Reshaping a minibinder against an SDR family oxidoreductase

The starting design is a 92-residue minibinder that lays one strand alongside a strand of its target, with a helix on either side. That target is an SDR family oxidoreductase from the Terrabacteria group, possibly just one domain of it.

Target sequence: MRRQWACELGPHGVRVVTLRTGGIPESMPDVTETAPFRQQMTDATLLGRPATLADVGRVAAFVVSDHARTLTSTQVNISCGALVD

Starting binder: PEVYVDKDGIIIIKGEVPLEEMVSAGVNFLAHNTPPGEVGLLFAVDKGDIVPRPYLSRNDKALFRAAKRVAKKLKKEDPELRFVVLILDFSN

Co-folded model of the target and the binder:
Amino acid sequence: MRRQWACELGPHGVRVVTLRTGGIPESMPDVTETAPFRQQMTDATLLGRPATLADVGRVAAFVVSDHARTLTSTQVNISCGALVD
Amino acid sequence: PEVYVDKDGIIIIKGEVPLEEMVSAGVNFLAHNTPPGEVGLLFAVDKGDIVPRPYLSRNDKALFRAAKRVAKKLKKEDPELRFVVLILDFSN
């Protein structure tokens, strides 16, 4: 689907990029009821910490910039290793 | 940055702030507003404007149609515009 979108917008090189963040405990309510899920998200990572919203924002800003102009029609896994790709 | 919804239901983030700050505002909005099992869409345009949009379905055809519709609208306003469709998938 992403390739079809990029092709139809054609000659001007509209880029389509997916960021796979994995679980982000920061976006959950910080209460006792969510604590097991928030910990499970952290435990799934290979880096010992999940991405924060600030982390996602920094990668997103890079991906949309001209510095990343070769990135299109792809998924970028920024889950700190929680997701297998 | 200022967040509002235009006449077509498109969420617009505006402001004279660094691109990273505008993108982060869009990411924060989508992280808190994208329903489970769905992805968020953020349209980053050459002039620093972004168009975040919560998307209600992982259906590839619906996602493609929504992205195509927004892209056509943006290019109609500025045919020289270059932009990136950023898909935020918060699933784990």

Binder residues Phe83, Val85, Ile87 and Asp89 form backbone hydrogen bonds along the target stretch from Arg15 to Thr21. The binder's first helix rests against target Leu53, Val56, Ala60 and Ala61, while its second meets target Met1, Trp5, Glu8 and His12. Every structure and effect described here is computed, not measured. Each round mutates the best binder so far, the incumbent.

Q: Do L41F and D60P make the binder bind the target better?

A: Yes, predicted binding goes up, and both mutations are carried forward. Binder Leu41 has no steady contact, whereas Phe41 grazes target Trp5. Replacing binder Asp60 with proline shifts its contact from target Met1 to that same tryptophan. Nonpolar rings plausibly suit this aromatic patch, though neither mutation can take the credit alone.

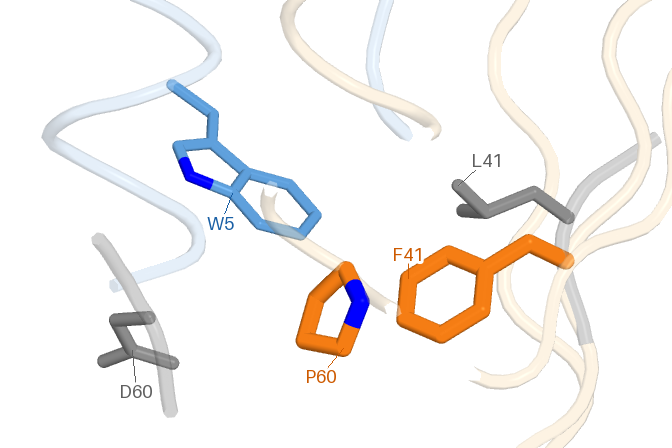
D60P and L41F near target Trp5, with the old binder laid onto the new pose, old side chains gray, new ones orange and target residues blue. These views use one predicted model apiece and draw its polar contacts as dashes; the text goes by what most predictions agree on, which may be fewer bonds.

Q: Does binding get better or worse with E20V and F64L?

A: Worse, the prediction says. Binder position 20 moves from target Ala61 to Ala54 and Gly57, and neighboring helix contacts rearrange. Binder Leu64 still meets target Trp5 and Leu9, but lacks phenylalanine's broad aromatic face. Either change could be responsible.

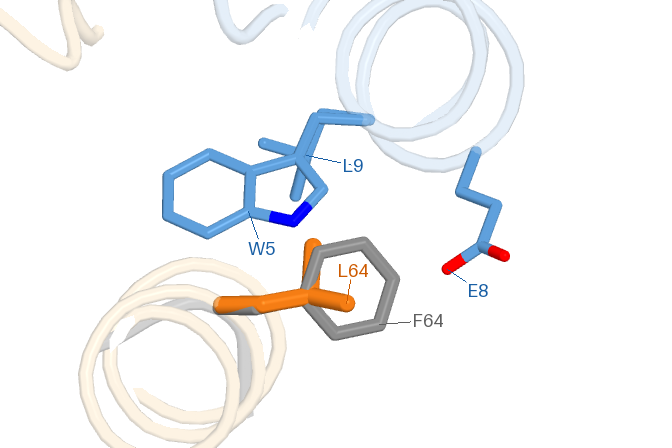
F64L with target Trp5, Glu8 and Leu9.

Q: Is it true that D46K binds more poorly than the incumbent?

A: Yes, it is predicted to. Binder Asp46, on the third strand, hydrogen-bonds to the backbone of target Asp66 while sitting near its like charge. Lysine removes that repulsion, but also loses the hydrogen bond and finds no steady partner.

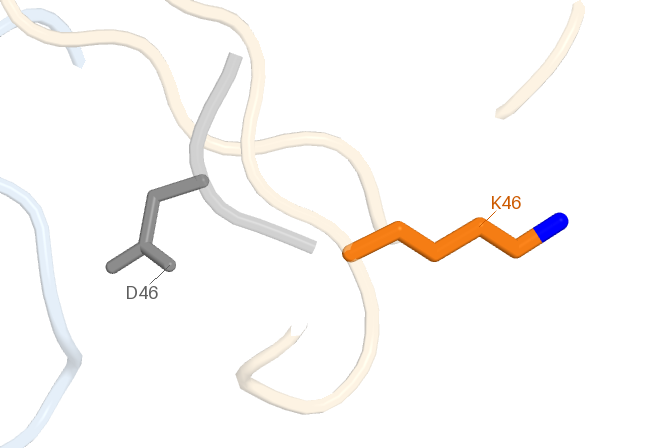
D46K, with the old binder laid onto the new pose and no target residue close enough to draw.

Q: Does V23I improve binding?

A: No, predicted binding falls. Binder Val23, in the first helix, rests on target Ala60. Isoleucine also reaches target Val64, but binder Leu19 loses its own contact there. The extra bulk may simply displace a useful neighbor.

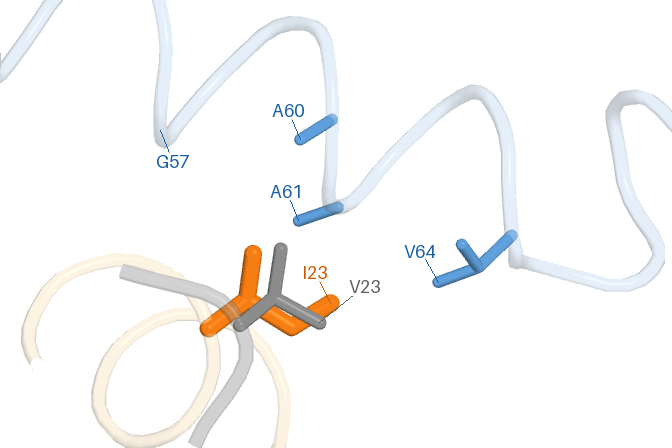
V23I with target Gly57, Ala60, Ala61 and Val64.

Q: Which way does binding move with L19S?

A: Down, in the model. Binder Leu19 leans against target Val64, while the small, polar serine makes no lasting contact. Other binder residues move onto that valine, apparently without replacing what the leucine supplies.

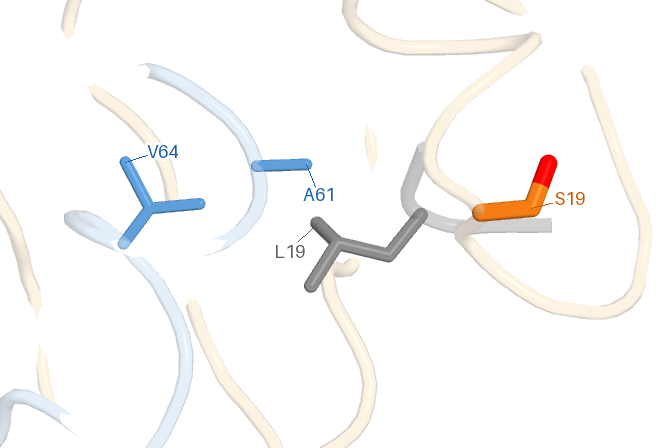
L19S with target Ala61 and Val64.

Q: A colleague expects R82P with I87T to weaken binding. Does it?

A: Yes, the predicted loss is large. Binder position 82 only brushes target Gly13 either way. Binder Thr87 keeps the strand pairing and hydrogen-bonds to target Thr18, but gives up isoleucine's packing against target Arg2 and Thr18. Lost nonpolar surface or a proline in the strand could be to blame.

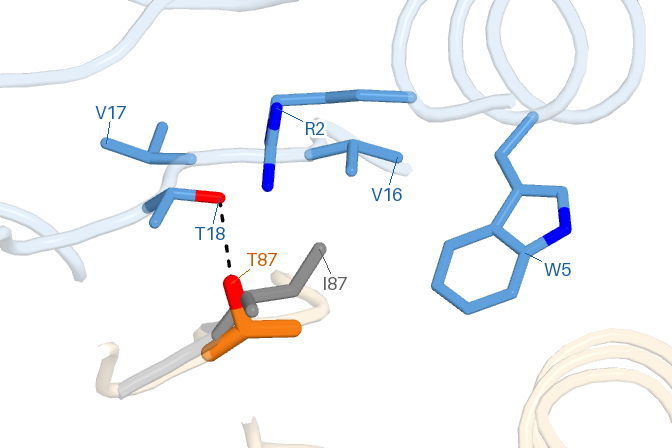
I87T with target Arg2, Trp5, Val16, Val17 and Thr18.

Q: Does D46R make the binder bind better?

A: No, it is predicted to bind worse. Like lysine, arginine gives up the hydrogen bond from binder Asp46 to target Asp66 and settles on nothing else. A nearby opposite charge does not guarantee a salt bridge.

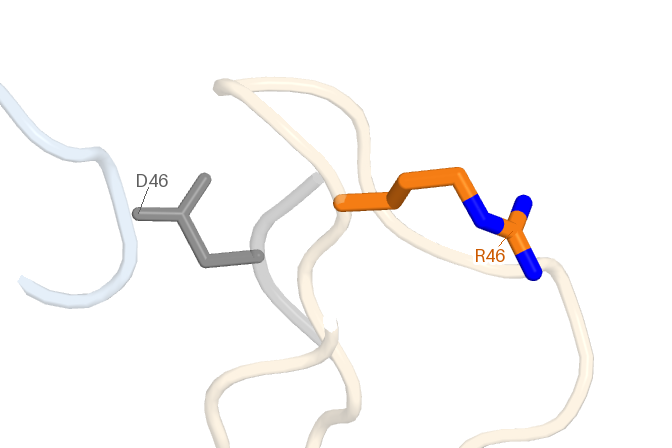
D46R, with the old binder laid onto the new pose and no target residue near enough to show.

Q: Is binding better or worse with V84W and D89W?

A: Far worse in the prediction, which cannot place the binder reliably. In the incumbent, binder Val84 sits against target Arg15 and Val64, and binder Asp89 bonds to target Leu19 and Thr21. Tryptophans may be too bulky for the pairing strand, but there are no trustworthy new contacts to confirm it.

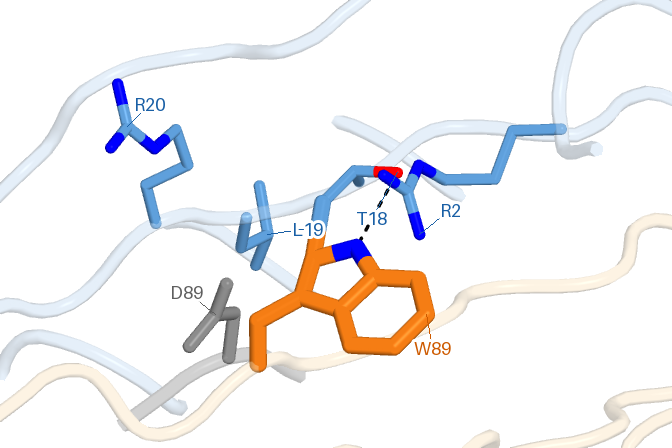
D89W with target Arg2, Thr18, Leu19 and Arg20.

Q: Is it fair to say that K72M with F83V binds more poorly?

A: Yes, much more poorly, as modelled. Binder Met72 keeps the lysine's contact with target His12. Binder Val83 still meets target Val14 and pairs with Arg15, but loses the backbone bond to target Gly13. A smaller side chain may anchor this end less well, though the mutations are not tested apart.

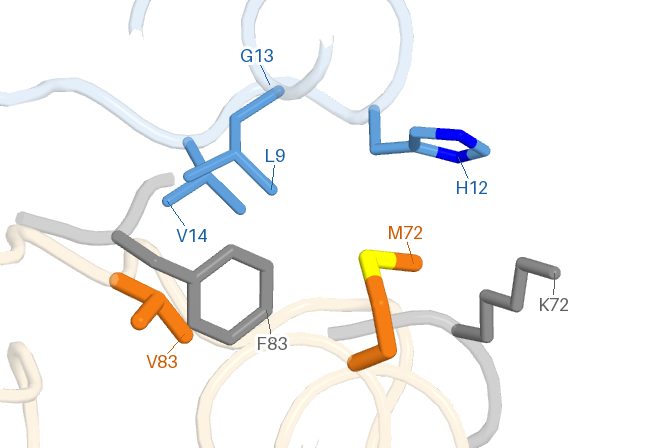
F83V and K72M with target Leu9, His12, Gly13 and Val14.

Q: Do F41P and F90T strengthen binding?

A: No, predicted binding drops sharply. Binder Pro41 loses the light contact with target Trp5, and proline may disturb the binder's third strand. In the terminal loop, binder Phe90 rests on target Thr21, whereas threonine only skims target Thr21 through Ile24. Either lost ring could matter.

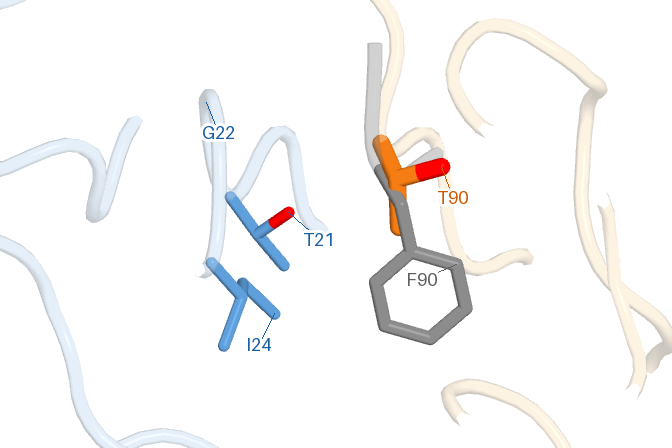
F90T with target Thr21, Gly22 and Ile24.

Q: What happens to binding with F83W and V84P?

A: It is predicted to get far worse, and the pose shifts. Binder Trp83 lies against target Gly13, Arg15 and Arg69, without the backbone bonds that Phe83 makes. Binder Pro84 touches target Gly13 instead of Arg15 and Val64. The larger ring, the rigid proline or both may disrupt strand pairing.

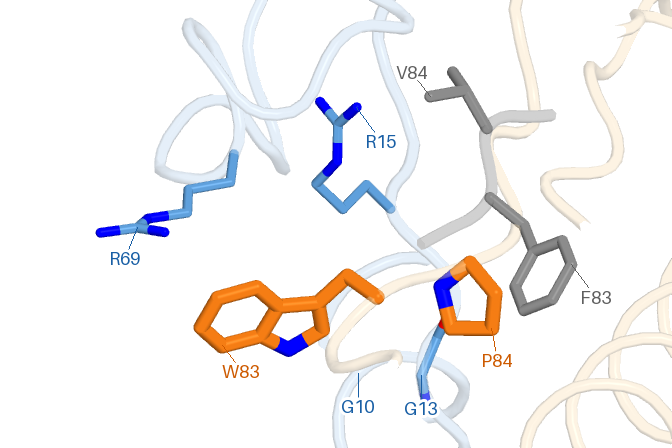
F83W and V84P with target Gly10, Gly13, Arg15 and Arg69, the old binder laid onto the new pose.

Q: Would E20D with A71G bind more weakly than the incumbent?

A: Yes, by a wide predicted margin. The shorter binder Asp20 hardly reaches target Ala61, and binder position 71 only grazes target His12 and Val14 before and after. These small contact changes do not explain the size of the loss. Glycine and aspartate may destabilize the binder's helices.

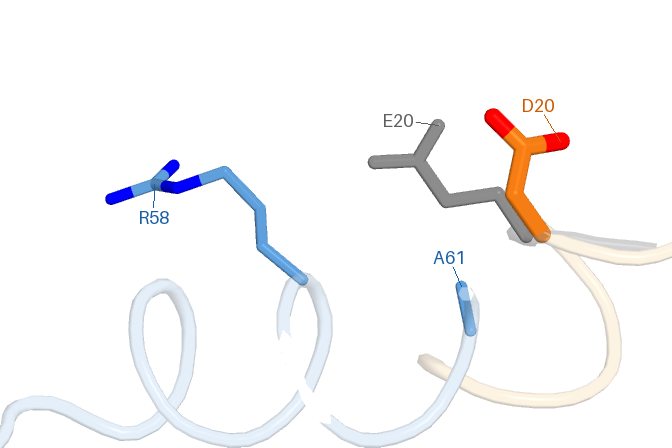
E20D with target Arg58 and Ala61.

Q: Do F64Y and L88W improve binding?

A: No, modelled binding declines. Binder Tyr64 stays against target Trp5 and Leu9 and adds a hydrogen bond to target Glu8. Binder Trp88 leaves target Leu19 for Thr21, Leu53 and Val56. These new contacts may come at the cost of overall fit, since binder His32 and Ala44 lose theirs.

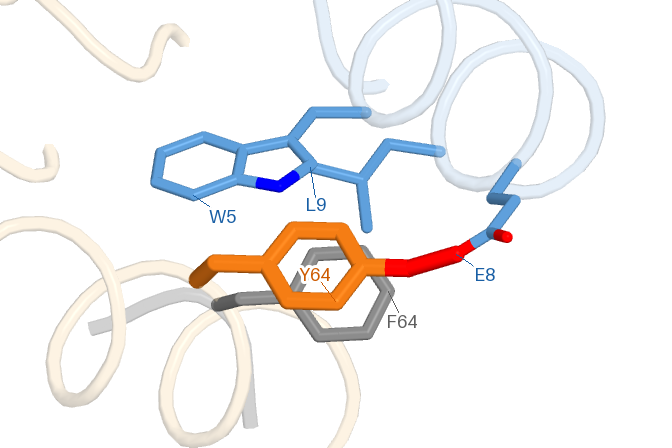
F64Y with target Trp5, Glu8 and Leu9.

Q: Does binding rise or fall with I87V and D89P?

A: It falls steeply in the prediction. Binder Val87 keeps its backbone bonds but no longer reaches target Arg2. Binder Pro89 loses the bonds to target Leu19 and Thr21, and binder Phe90 comes off Thr21 too. Proline has no amide hydrogen to donate, which probably contributes.

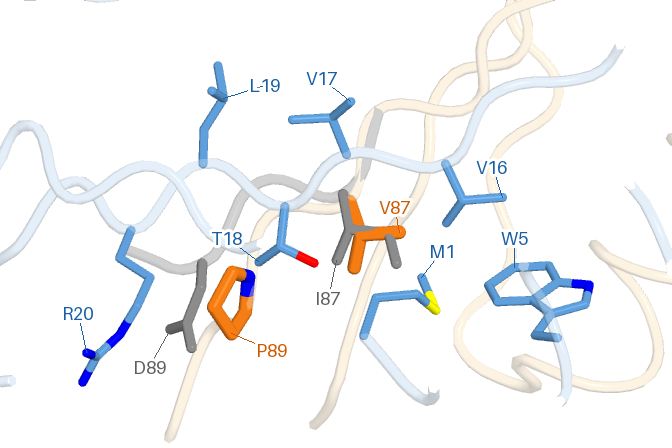
I87V and D89P with target Met1, Trp5 and Val16 through Arg20.

Q: Is F43I a poorer binder, as a colleague suggests?

A: Yes, according to the model. Binder Phe43, on the third strand, just brushes target Val14, and isoleucine has no steady contact. So light a touch hardly explains the result, and the ring may also support the binder's own core.

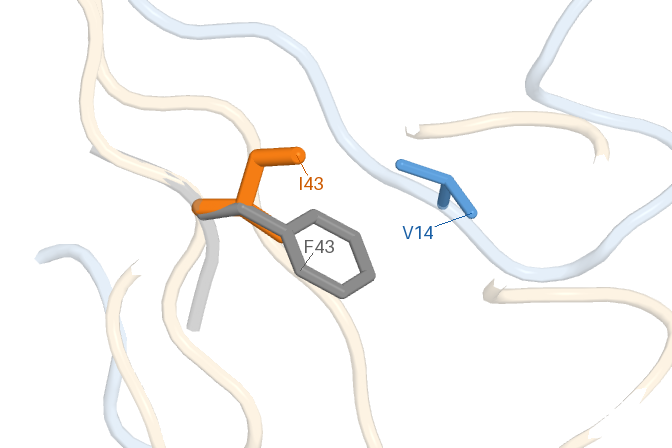
F43I with target Val14.

Q: Does V27S help binding?

A: No, predicted binding is far worse. Binder Val27 nestles against target Val56, while serine only grazes target Leu53. Nearby, binder Ala31 and His32 lose their contacts as well. The valine seems to hold the first helix against this hydrophobic surface.

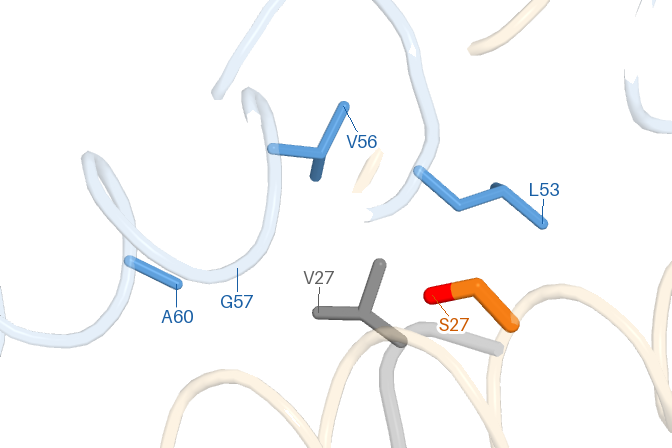
V27S with target Leu53, Val56, Gly57 and Ala60.

Q: Does binding get better or worse with D46L?

A: Better, the model predicts, and the mutation is kept. Binder Leu46 trades the hydrogen bond and charge repulsion at target Asp66 for packing against target Val64. Lysine and arginine also remove the negative charge yet fare worse, so the gain probably depends on the new hydrophobic contact.

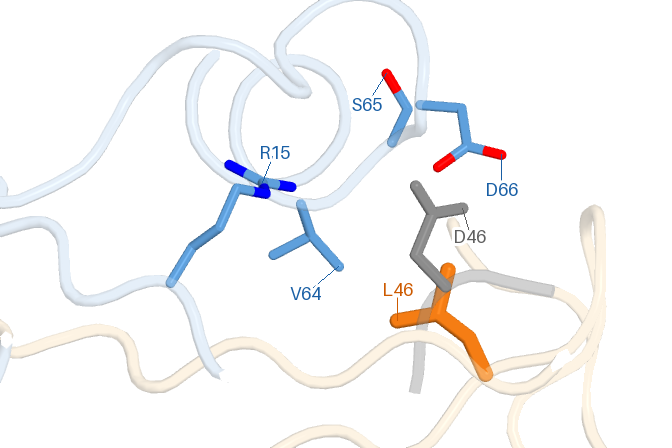
D46L with target Arg15, Val64, Ser65 and Asp66.

The best design overall carries L41F, D46L and D60P. It is predicted to bind far better than the start, with a confidently modelled interface.

Final binder: PEVYVDKDGIIIIKGEVPLEEMVSAGVNFLAHNTPPGEVGFLFAVLKGDIVPRPYLSRNPKALFRAAKRVAKKLKKEDPELRFVVLILDFSN

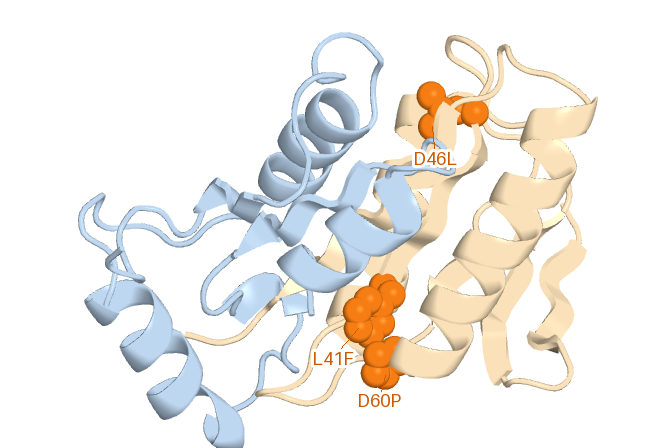
The whole final complex, with the target pale blue, the binder pale orange and side chains that differ from the start as orange spheres.

For this target, the predictions favor an intact binder strand from Phe83 to Asp89, paired with target Arg15 through Thr21 and flanked by well-fitted nonpolar side chains. On one side, binder Leu19, Val23, Val27 and Leu46 cover the target surface from Val56 to Val64. Single mutations support these choices most directly: leucine over serine at 19, valine over isoleucine at 23 and over serine at 27, and leucine over charged residues at 46.

On the other side, the predictions favor rings around target Trp5, supplied by binder Phe41, Pro60 and Phe64, with Phe43 retained nearby. Binder Ile87 and Phe90 also look worth keeping. The evidence for all of these except Phe43 comes from paired mutations, as does the case against putting proline or tryptophan in the pairing strand.